Scientist: How does a binder cover exposed methionines and a phenylalanine while also satisfying the acidic side chains beside them? That is the problem at this largely helical site on HscB, the Fe-S protein assembly co-chaperone from Aureispira.

The target sequence is: MNYFEFYDLPISFNLDSEILRRQFLKFSKKYHPDFYTMESEAKQAEILELSTTNNEAYKLLKDQEKRIKYILELKGLLGKDIKPELPQSFLMDMMDINEQVMELQFEYDPTSHQAIQQDIDQKEQELLAVVQPIFDQYDDHQINAEELATIRDYYLQSRYLKRLKENMQKII

The starting design, an 81-residue minibinder, is: SNEGLSPEQRAAKAARVNATLAVMTKFLQRVVAKEQAQMDKVIAKGGDTPPGKKRLKFIRRVANKFLADNMAFYNELADQL

Folding the sequences together gives this model.
């Protein structure tokens, strides 16, 4: 049983945080160990497992990056032995930014630092704009392999930009 | 891996991998060129002095980190051929 099935929610890349929070609180109350102290040891172990699953499911599904990764793994597009490629066009766009980041480390300039961070943020927004319509229209009963591949590209590109932003924060 | 791919699918994968490797090769070449340009500036101002030697070490360290980070990715892609 996957975490979407656990919450009786459709598999979706968009997930309303209030809907998710309501499901979390509902199952936190339903599977609270204090309500089962008079039950058998087998029942109490079952409730503890369900309570643990509730916490794990909430942590994963509330984080958009982890949710996207989880769905892609459920669909067999990511995994231990699956090493998908970054699109060549994205790597070409990143070559200019990477070169600027290297030059910033050679000759630090606060104005250039801020400009590079703004460029990274804009690229993130451009990538999101491409996938947001796909997220909005996603129907798990009408799977489109090309759209899932585009979402996987977005996940990989977004993680690349996240790493780049982390490296930018380390420059003194 | 290439397992389960048609000859046509294998050729398409190889073309994509080679195109990506070409892009990364150009990037790595520019990193080396930028490193050399920075080192040349230091050498011109007295690379044998203690401040010059310290600056050369820093430049090499920065460039070597960029090369190492991207070379691991390059080698993973090349292994798919």
């Amino acid at each position: 049983m996957n975490y979407f099935e656990f919450y009786d929610l459709p598999i979706s890349f968009n997930l309303d945080s209030e809907i998710l929070r309501r499901q979390f609180l509902k199952f936190s109350k339903k599977y609270h160990p204090d309500f089962y102290t008079m039950e058998s040891e087998a029942k109490q172990a079952e409730i503890l497992e369900l309570s643990t699953t509730n916490n794990e499911a909430y942590k994963l599904l509330k984080d958009q990056e982890k949710r996207i990764k989880y769905i892609l793994e459920l669909k067999g597009l990511l995994g231990k032995d699956i090493k998908p490629e970054l699109p060549q066009s994205f790597l070409m766009d990143m070559m200019d930014i990477n070169e600027q980041v290297m030059e910033l480390q050679f000759e630090y300039d606060p104005t250039s630092h801020q400009a590079i961070q703004q460029d990274i943020d804009q690229k993130e927004q451009e990538l999101l704009a491409v996938v947001q319509p796909i997220f909005d229209q996603y129907d798990d009963h009408q799977i489109n392999a090309e759209e899932l591949a585009t979402i996987r590209d977005y996940y990989l590109q977004s993680r690349y930009l996240k790493r780049l932003k982390e490296n930018m924060q380390k420059i003194i | 891996s290439n397992e389960g791919l048609s000859p046509e699918q294998r050729a398409a994968k190889a073309a994509r991998v080679n195109a990506t490797l070409a892009v990364m090769t150009k990037f790595l070449q520019r990193v080396v060129a930028k490193e050399q340009a920075q080192m040349d500036k230091v050498i011109a101002k007295g690379g044998d002095t203690p401040p010059g030697k310290k600056r050369l070490k820093f430049i090499r360290r920065v460039a070597n980190k960029f090369l190492a980070d991207n070379m691991a990715f390059y080698n993973e892609l090349a292994d798919q051929l």

Colleague: The binder meets that surface with two helices. All the structures and outcomes we discuss are computed predictions, with no binding measurements behind them.

Scientist: What happens with K34R, I59L and V62L in the binder?

Colleague: Predicted binding is weaker. In the starting design, K34 on helix 1 forms salt bridges with target E99 and E103, while I59 and V62 on helix 2 rest against target F106. The substitutions conserve charge or hydrophobicity, yet the mutant cannot be placed reliably. Shape may matter here, though no single substitution can be blamed.

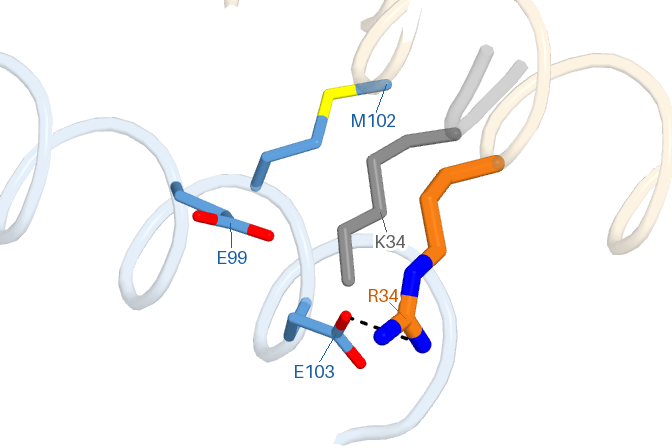
K34R is shown with target E99, M102 and E103, with the old side chain gray, the new one orange and target residues blue. Only one of the repeated predictions is pictured each time, with dashes for its possible hydrogen bonds; only those that persist from model to model count as bonds in the text.

Scientist: What about I59Y alone?

Colleague: It is predicted to weaken binding. Isoleucine sits against the ring of target F106, whereas tyrosine leaves the binding arrangement uncertain. A larger ring with a polar hydroxyl probably fits that space poorly.

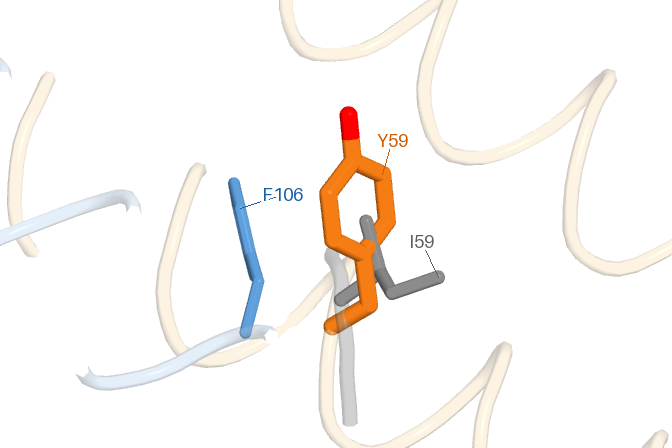
I59Y is shown beside target F106, with the mutant laid onto the earlier pose.

Scientist: And V17A, R55K and L77S together?

Colleague: Predicted binding is essentially unchanged. R55 on helix 2 hydrogen-bonds to the backbone of target F106, and lysine loses that contact. A17 and S77 just graze target E85 and P84, and binder N70 gains a hydrogen bond to target Y160. These changes may offset one another, and the start remains the running best.

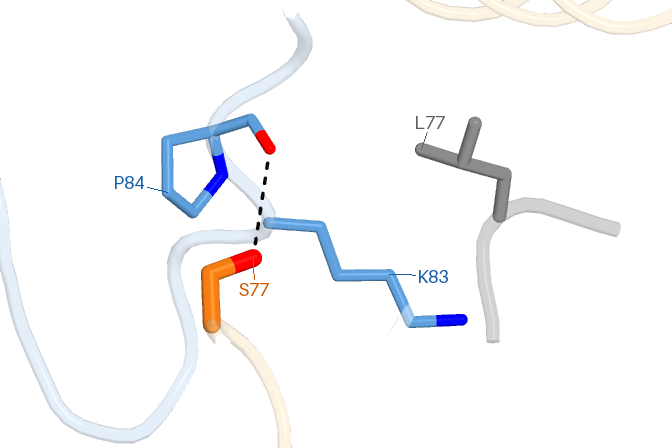
L77S is shown near target K83 and P84, with the old binder laid onto the new pose.

Scientist: How do K34H, Q38M and K41H on helix 1 fare?

Colleague: This mutant is predicted to bind more weakly. Originally K34 pairs with two target glutamates, Q38 lies against target F106, and K41 brushes target E107. The mutant has no dependable pose to inspect, but histidine is shorter than lysine and mostly neutral, so lost charge pairing is a plausible cause.

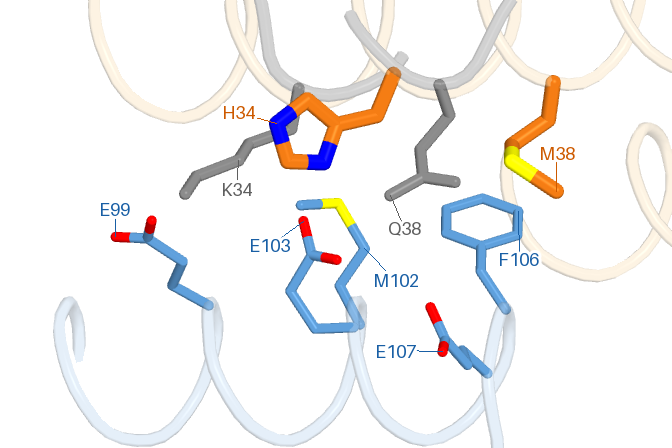
K34H and Q38M are shown with target E99, M102, E103, F106 and E107.

Scientist: What do T20R and I59W do?

Colleague: They are predicted to weaken binding. T20 on helix 1 only skims target Q88 and L91, while I59 contacts target F106. Where the new side chains would sit is unresolved. Tryptophan could crowd position 59, as tyrosine may, but T20R could also contribute.

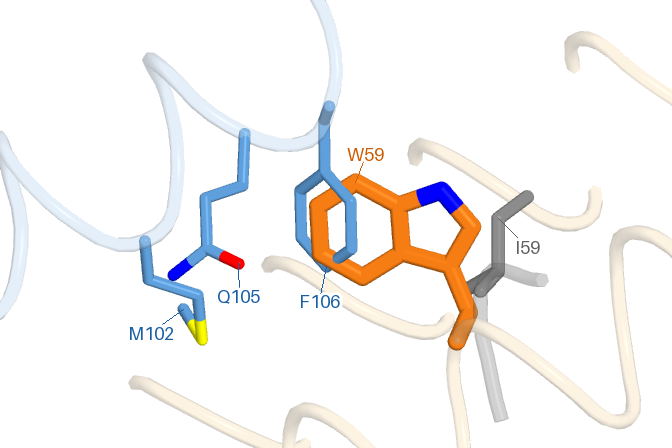
I59W is shown with target M102, Q105 and F106, with the mutant laid onto the earlier pose.

Scientist: Suppose the substitutions are K26E, I59R and L77F?

Colleague: Predicted binding is reduced, and no convincing complex emerges. Neither K26 nor L77 has a steady partner in the starting design. That casts suspicion on I59R, which puts a charge where a hydrocarbon meets target F106, although its effect is not isolated.

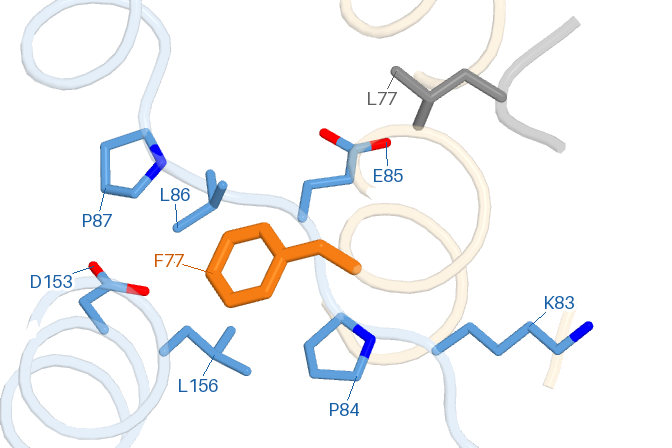
L77F is shown near target P84, L86 and L156, with the mutant laid onto the earlier pose.

Scientist: What about F66T on helix 2?

Colleague: Predicted binding is much stronger, and this mutant becomes the running best. Phenylalanine contacts target V101 and M102, while threonine keeps only M102. Further along the helix, however, N70 gains a hydrogen bond to target Y160, and F73 and Y74 settle against target L86 and L91, respectively. The likely explanation is that the bulky ring holds the helix away, and a smaller side chain lets more of it engage.

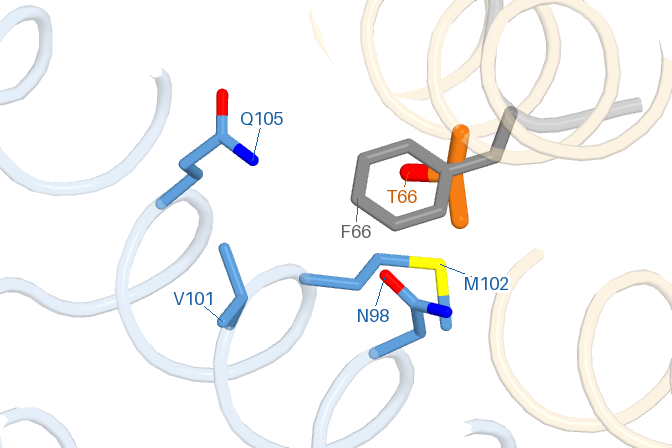
F66T is shown with target N98, V101, M102 and Q105.

Scientist: With T66 in place, what follows from F27V and L81F?

Colleague: The pair is predicted to weaken binding. F27 on helix 1 reaches target M95 and N98, but the shorter valine reaches only M95. At the binder's tail, L81 touches target K83 and shares a backbone hydrogen bond with target K80, and phenylalanine keeps neither contact. Either loss could matter.

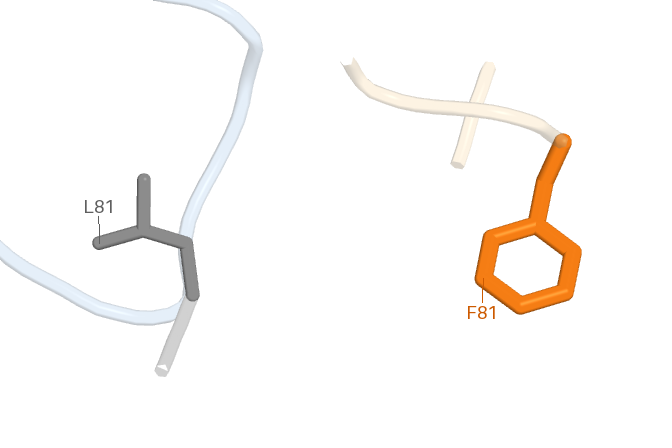
L81F is shown with the old binder laid onto the new pose and no target residue close enough to draw.

Scientist: And T66A?

Colleague: Predicted binding stays about the same. Threonine rests against target M102, which alanine scarcely reaches, and the salt bridge from binder E76 to target R159 disappears. Since alanine does comparably well, small size seems more important here than threonine's hydroxyl. The running best keeps T66.

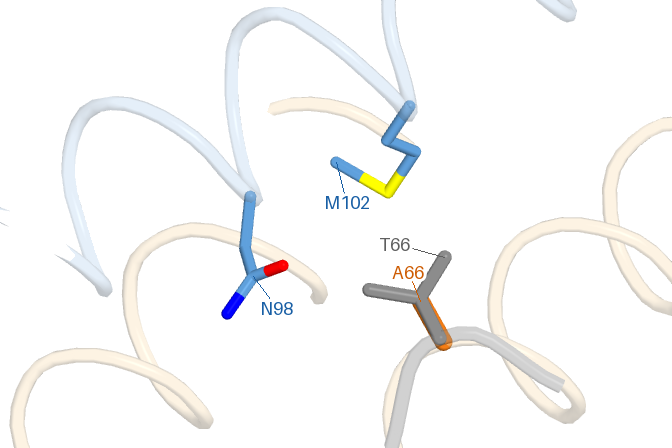
T66A is shown with target N98 and M102.

Scientist: How about R30H with L81E?

Colleague: The mutant is predicted to bind more weakly. R30 on helix 1 forms salt bridges with target D96 and E99. The mutant adopts a different pose, where H30 hydrogen-bonds to target Q88 and E81 pairs with target K83. Those new contacts apparently cannot replace a positive charge facing the acidic patch, though the two substitutions are not separated.

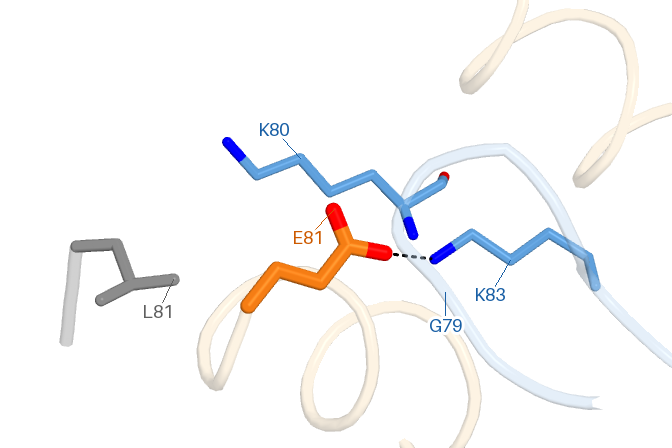
L81E is shown with target G79, K80 and K83, with the old binder laid onto the new pose.

Scientist: What comes of D69Q, A72T and L77W on helix 2?

Colleague: There is little change in predicted binding. Position 69 grazes target R163 and N167 either way, T72 loses a faint contact with target R163, and W77 loses leucine's contact with target L156. Binder F73 and E76 also let go of target R163 and R159. The contacts do not explain why these losses cost so little, and the substitutions are not kept.

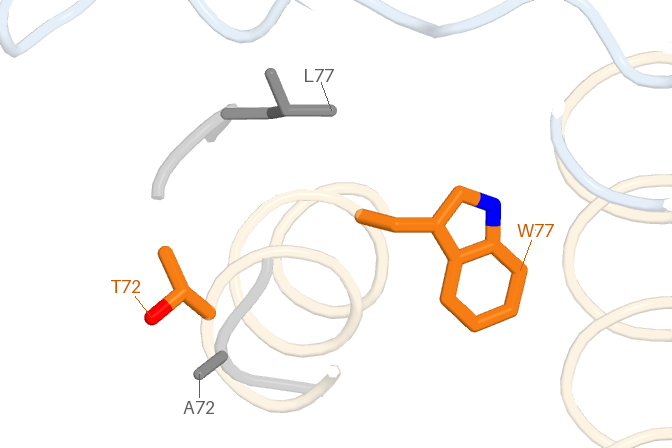
L77W and A72T are shown with the old binder laid onto the new pose and no target residue within drawing range.

Scientist: And F27K with F73L?

Colleague: Predicted binding is improved, and both enter the running best. K27 keeps the contact with target M95, trades target N98 for M92, and forms a salt bridge with target D96. Lysine plausibly suits this boundary because its hydrocarbon stem can lie along methionines while its charged tip reaches an acid.

On helix 2, L73 retains target Y160 and exchanges target L86 and R163 for M94 and M95. The pose also shifts: binder S1 and K13 engage target E85, while N70 loses its hydrogen bond to target Y160. Neither substitution can take the credit alone.

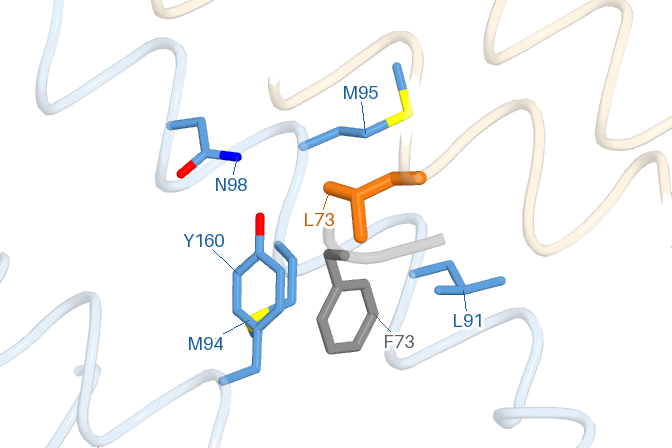
F73L is shown with target L91, M94, M95 and Y160, with the old binder laid onto the new pose.

Scientist: From there, what do V23R, E35I and L77A do?

Colleague: They are predicted to strengthen binding, and all three join the running best. On helix 1, E35 hardly reaches target F106, whereas isoleucine nestles against both M102 and F106 of the target. R23 keeps valine's contact with target M92. A77 largely withdraws from target Q88 and L91, which binder Q80 and L73 pick up. Replacing a carboxylate beside a hydrophobic patch is an appealing explanation, but the gain belongs to the set.

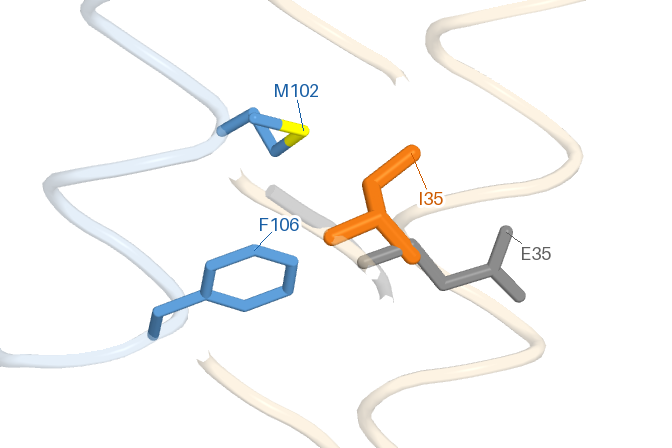
E35I is shown with target M102 and F106.

Scientist: What about L28I and N70H?

Colleague: Predicted binding is effectively unchanged, so neither is kept. Leucine and isoleucine at 28 both contact target M95. N70 hydrogen-bonds to target N98 and the backbone of target M95, while histidine simply lies against both residues. Its packing may compensate for the missing bonds.

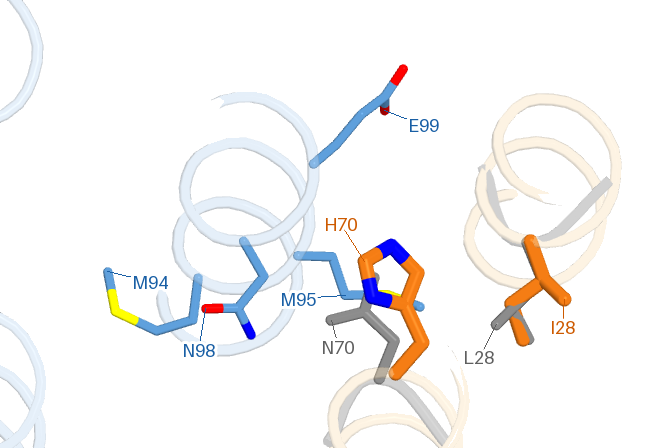
N70H and L28I are shown with target M94, M95, N98 and E99.

Scientist: How does the mutant with K34M and F58T compare?

Colleague: It is predicted to bind about as tightly, and the running best stands. M34 gives up the salt bridges to target E99 and E103, but still lies along both and adds target M102. T58 on helix 2 loses phenylalanine's contact with target Q105. In this background, neither the charge at 34 nor the ring at 58 appears essential.

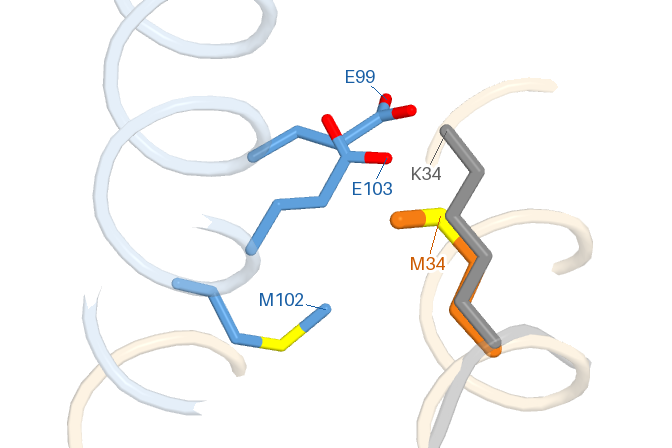
K34M is shown with target E99, M102 and E103.

Scientist: And M39L by itself?

Colleague: Predicted binding holds level. Neither side chain at this helix 1 position makes a lasting target contact, so a neutral result is reasonable. M39 stays.

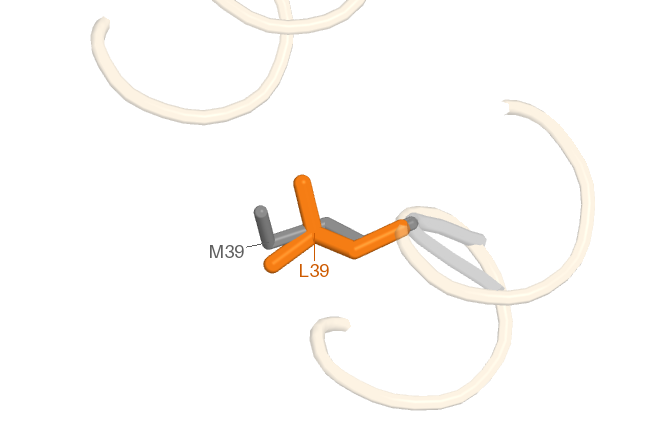
M39L is shown with no target residue near enough to draw.

Scientist: What is the effect of V17T, V62L and N70Q?

Colleague: Predicted binding is about the same, and none carries forward. T17 gains a hydrogen bond to target Q88, L62 keeps valine's contacts with target M102, Q105 and F106, and Q70 preserves asparagine's hydrogen bonds. Elsewhere, binder I35 loses target F106 and K27 packs less against target D96, perhaps cancelling any gain.

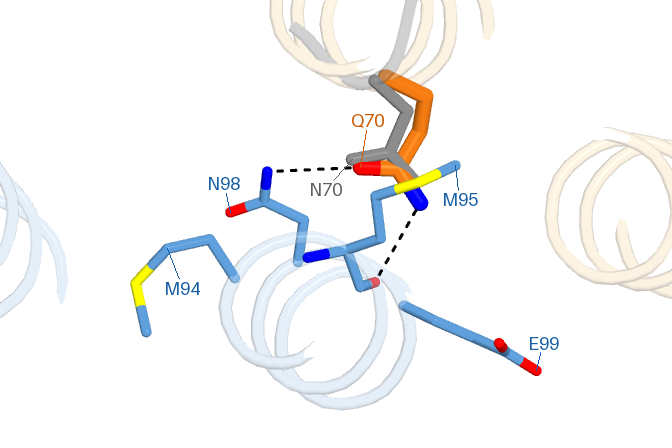
N70Q is shown with target M94, M95, N98 and E99.

Scientist: What happens with K27R, T66Y and D69S?

Colleague: Predicted binding is weaker. R27 retains lysine's contacts, and position 69 still only brushes target N98. Y66 spreads from target M102 onto N98 and E99, but binder R30 loses its salt bridge to target D96, and K34 loses packing against target E99 and E103. A large ring at 66 may again disturb the surrounding interface, though the other substitutions could contribute.

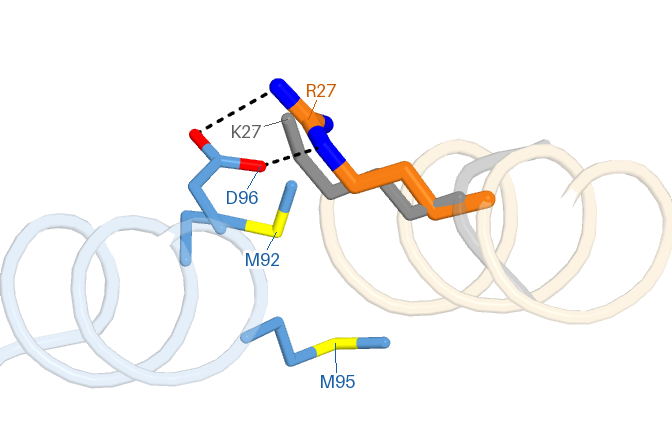
K27R is shown with target M92, M95 and D96.

Scientist: Which design is best overall?

Colleague: The one carrying V23R, F27K, E35I, F66T, F73L and L77A, which is predicted to bind far more tightly than the start.

Its sequence is: SNEGLSPEQRAAKAARVNATLARMTKKLQRVVAKIQAQMDKVIAKGGDTPPGKKRLKFIRRVANKTLADNMALYNEAADQL

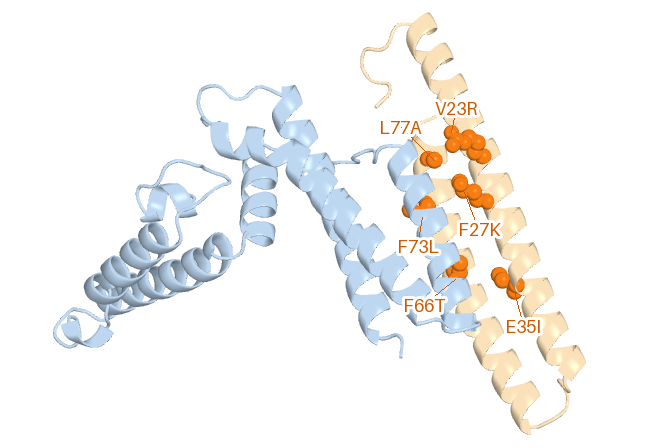
The whole final complex is shown with the target pale blue, the binder pale orange and side chains that differ from the start as orange spheres.

Scientist: So what does this target want from a binder?

Colleague: The predictions favor a hydrophobic strip bordered by positive charge. Binder M24, L28 and L73 cover the area around target M95, while V31, I35, I59 and V62 cover target M102 and F106. Alongside, K27, R30 and K34 meet target D96, E99 and E103, although methionine can serve at 34. Binder position 70 accepts an amide or histidine against target M95 and N98.

The clearest preference is for a small residue, threonine or alanine, at binder position 66, opposite target M102. The predictions favor avoiding aromatic rings there and keeping isoleucine at 59. Less certainly, because those substitutions come in groups, they disfavor histidine at 30 or 34 and an acid at 35.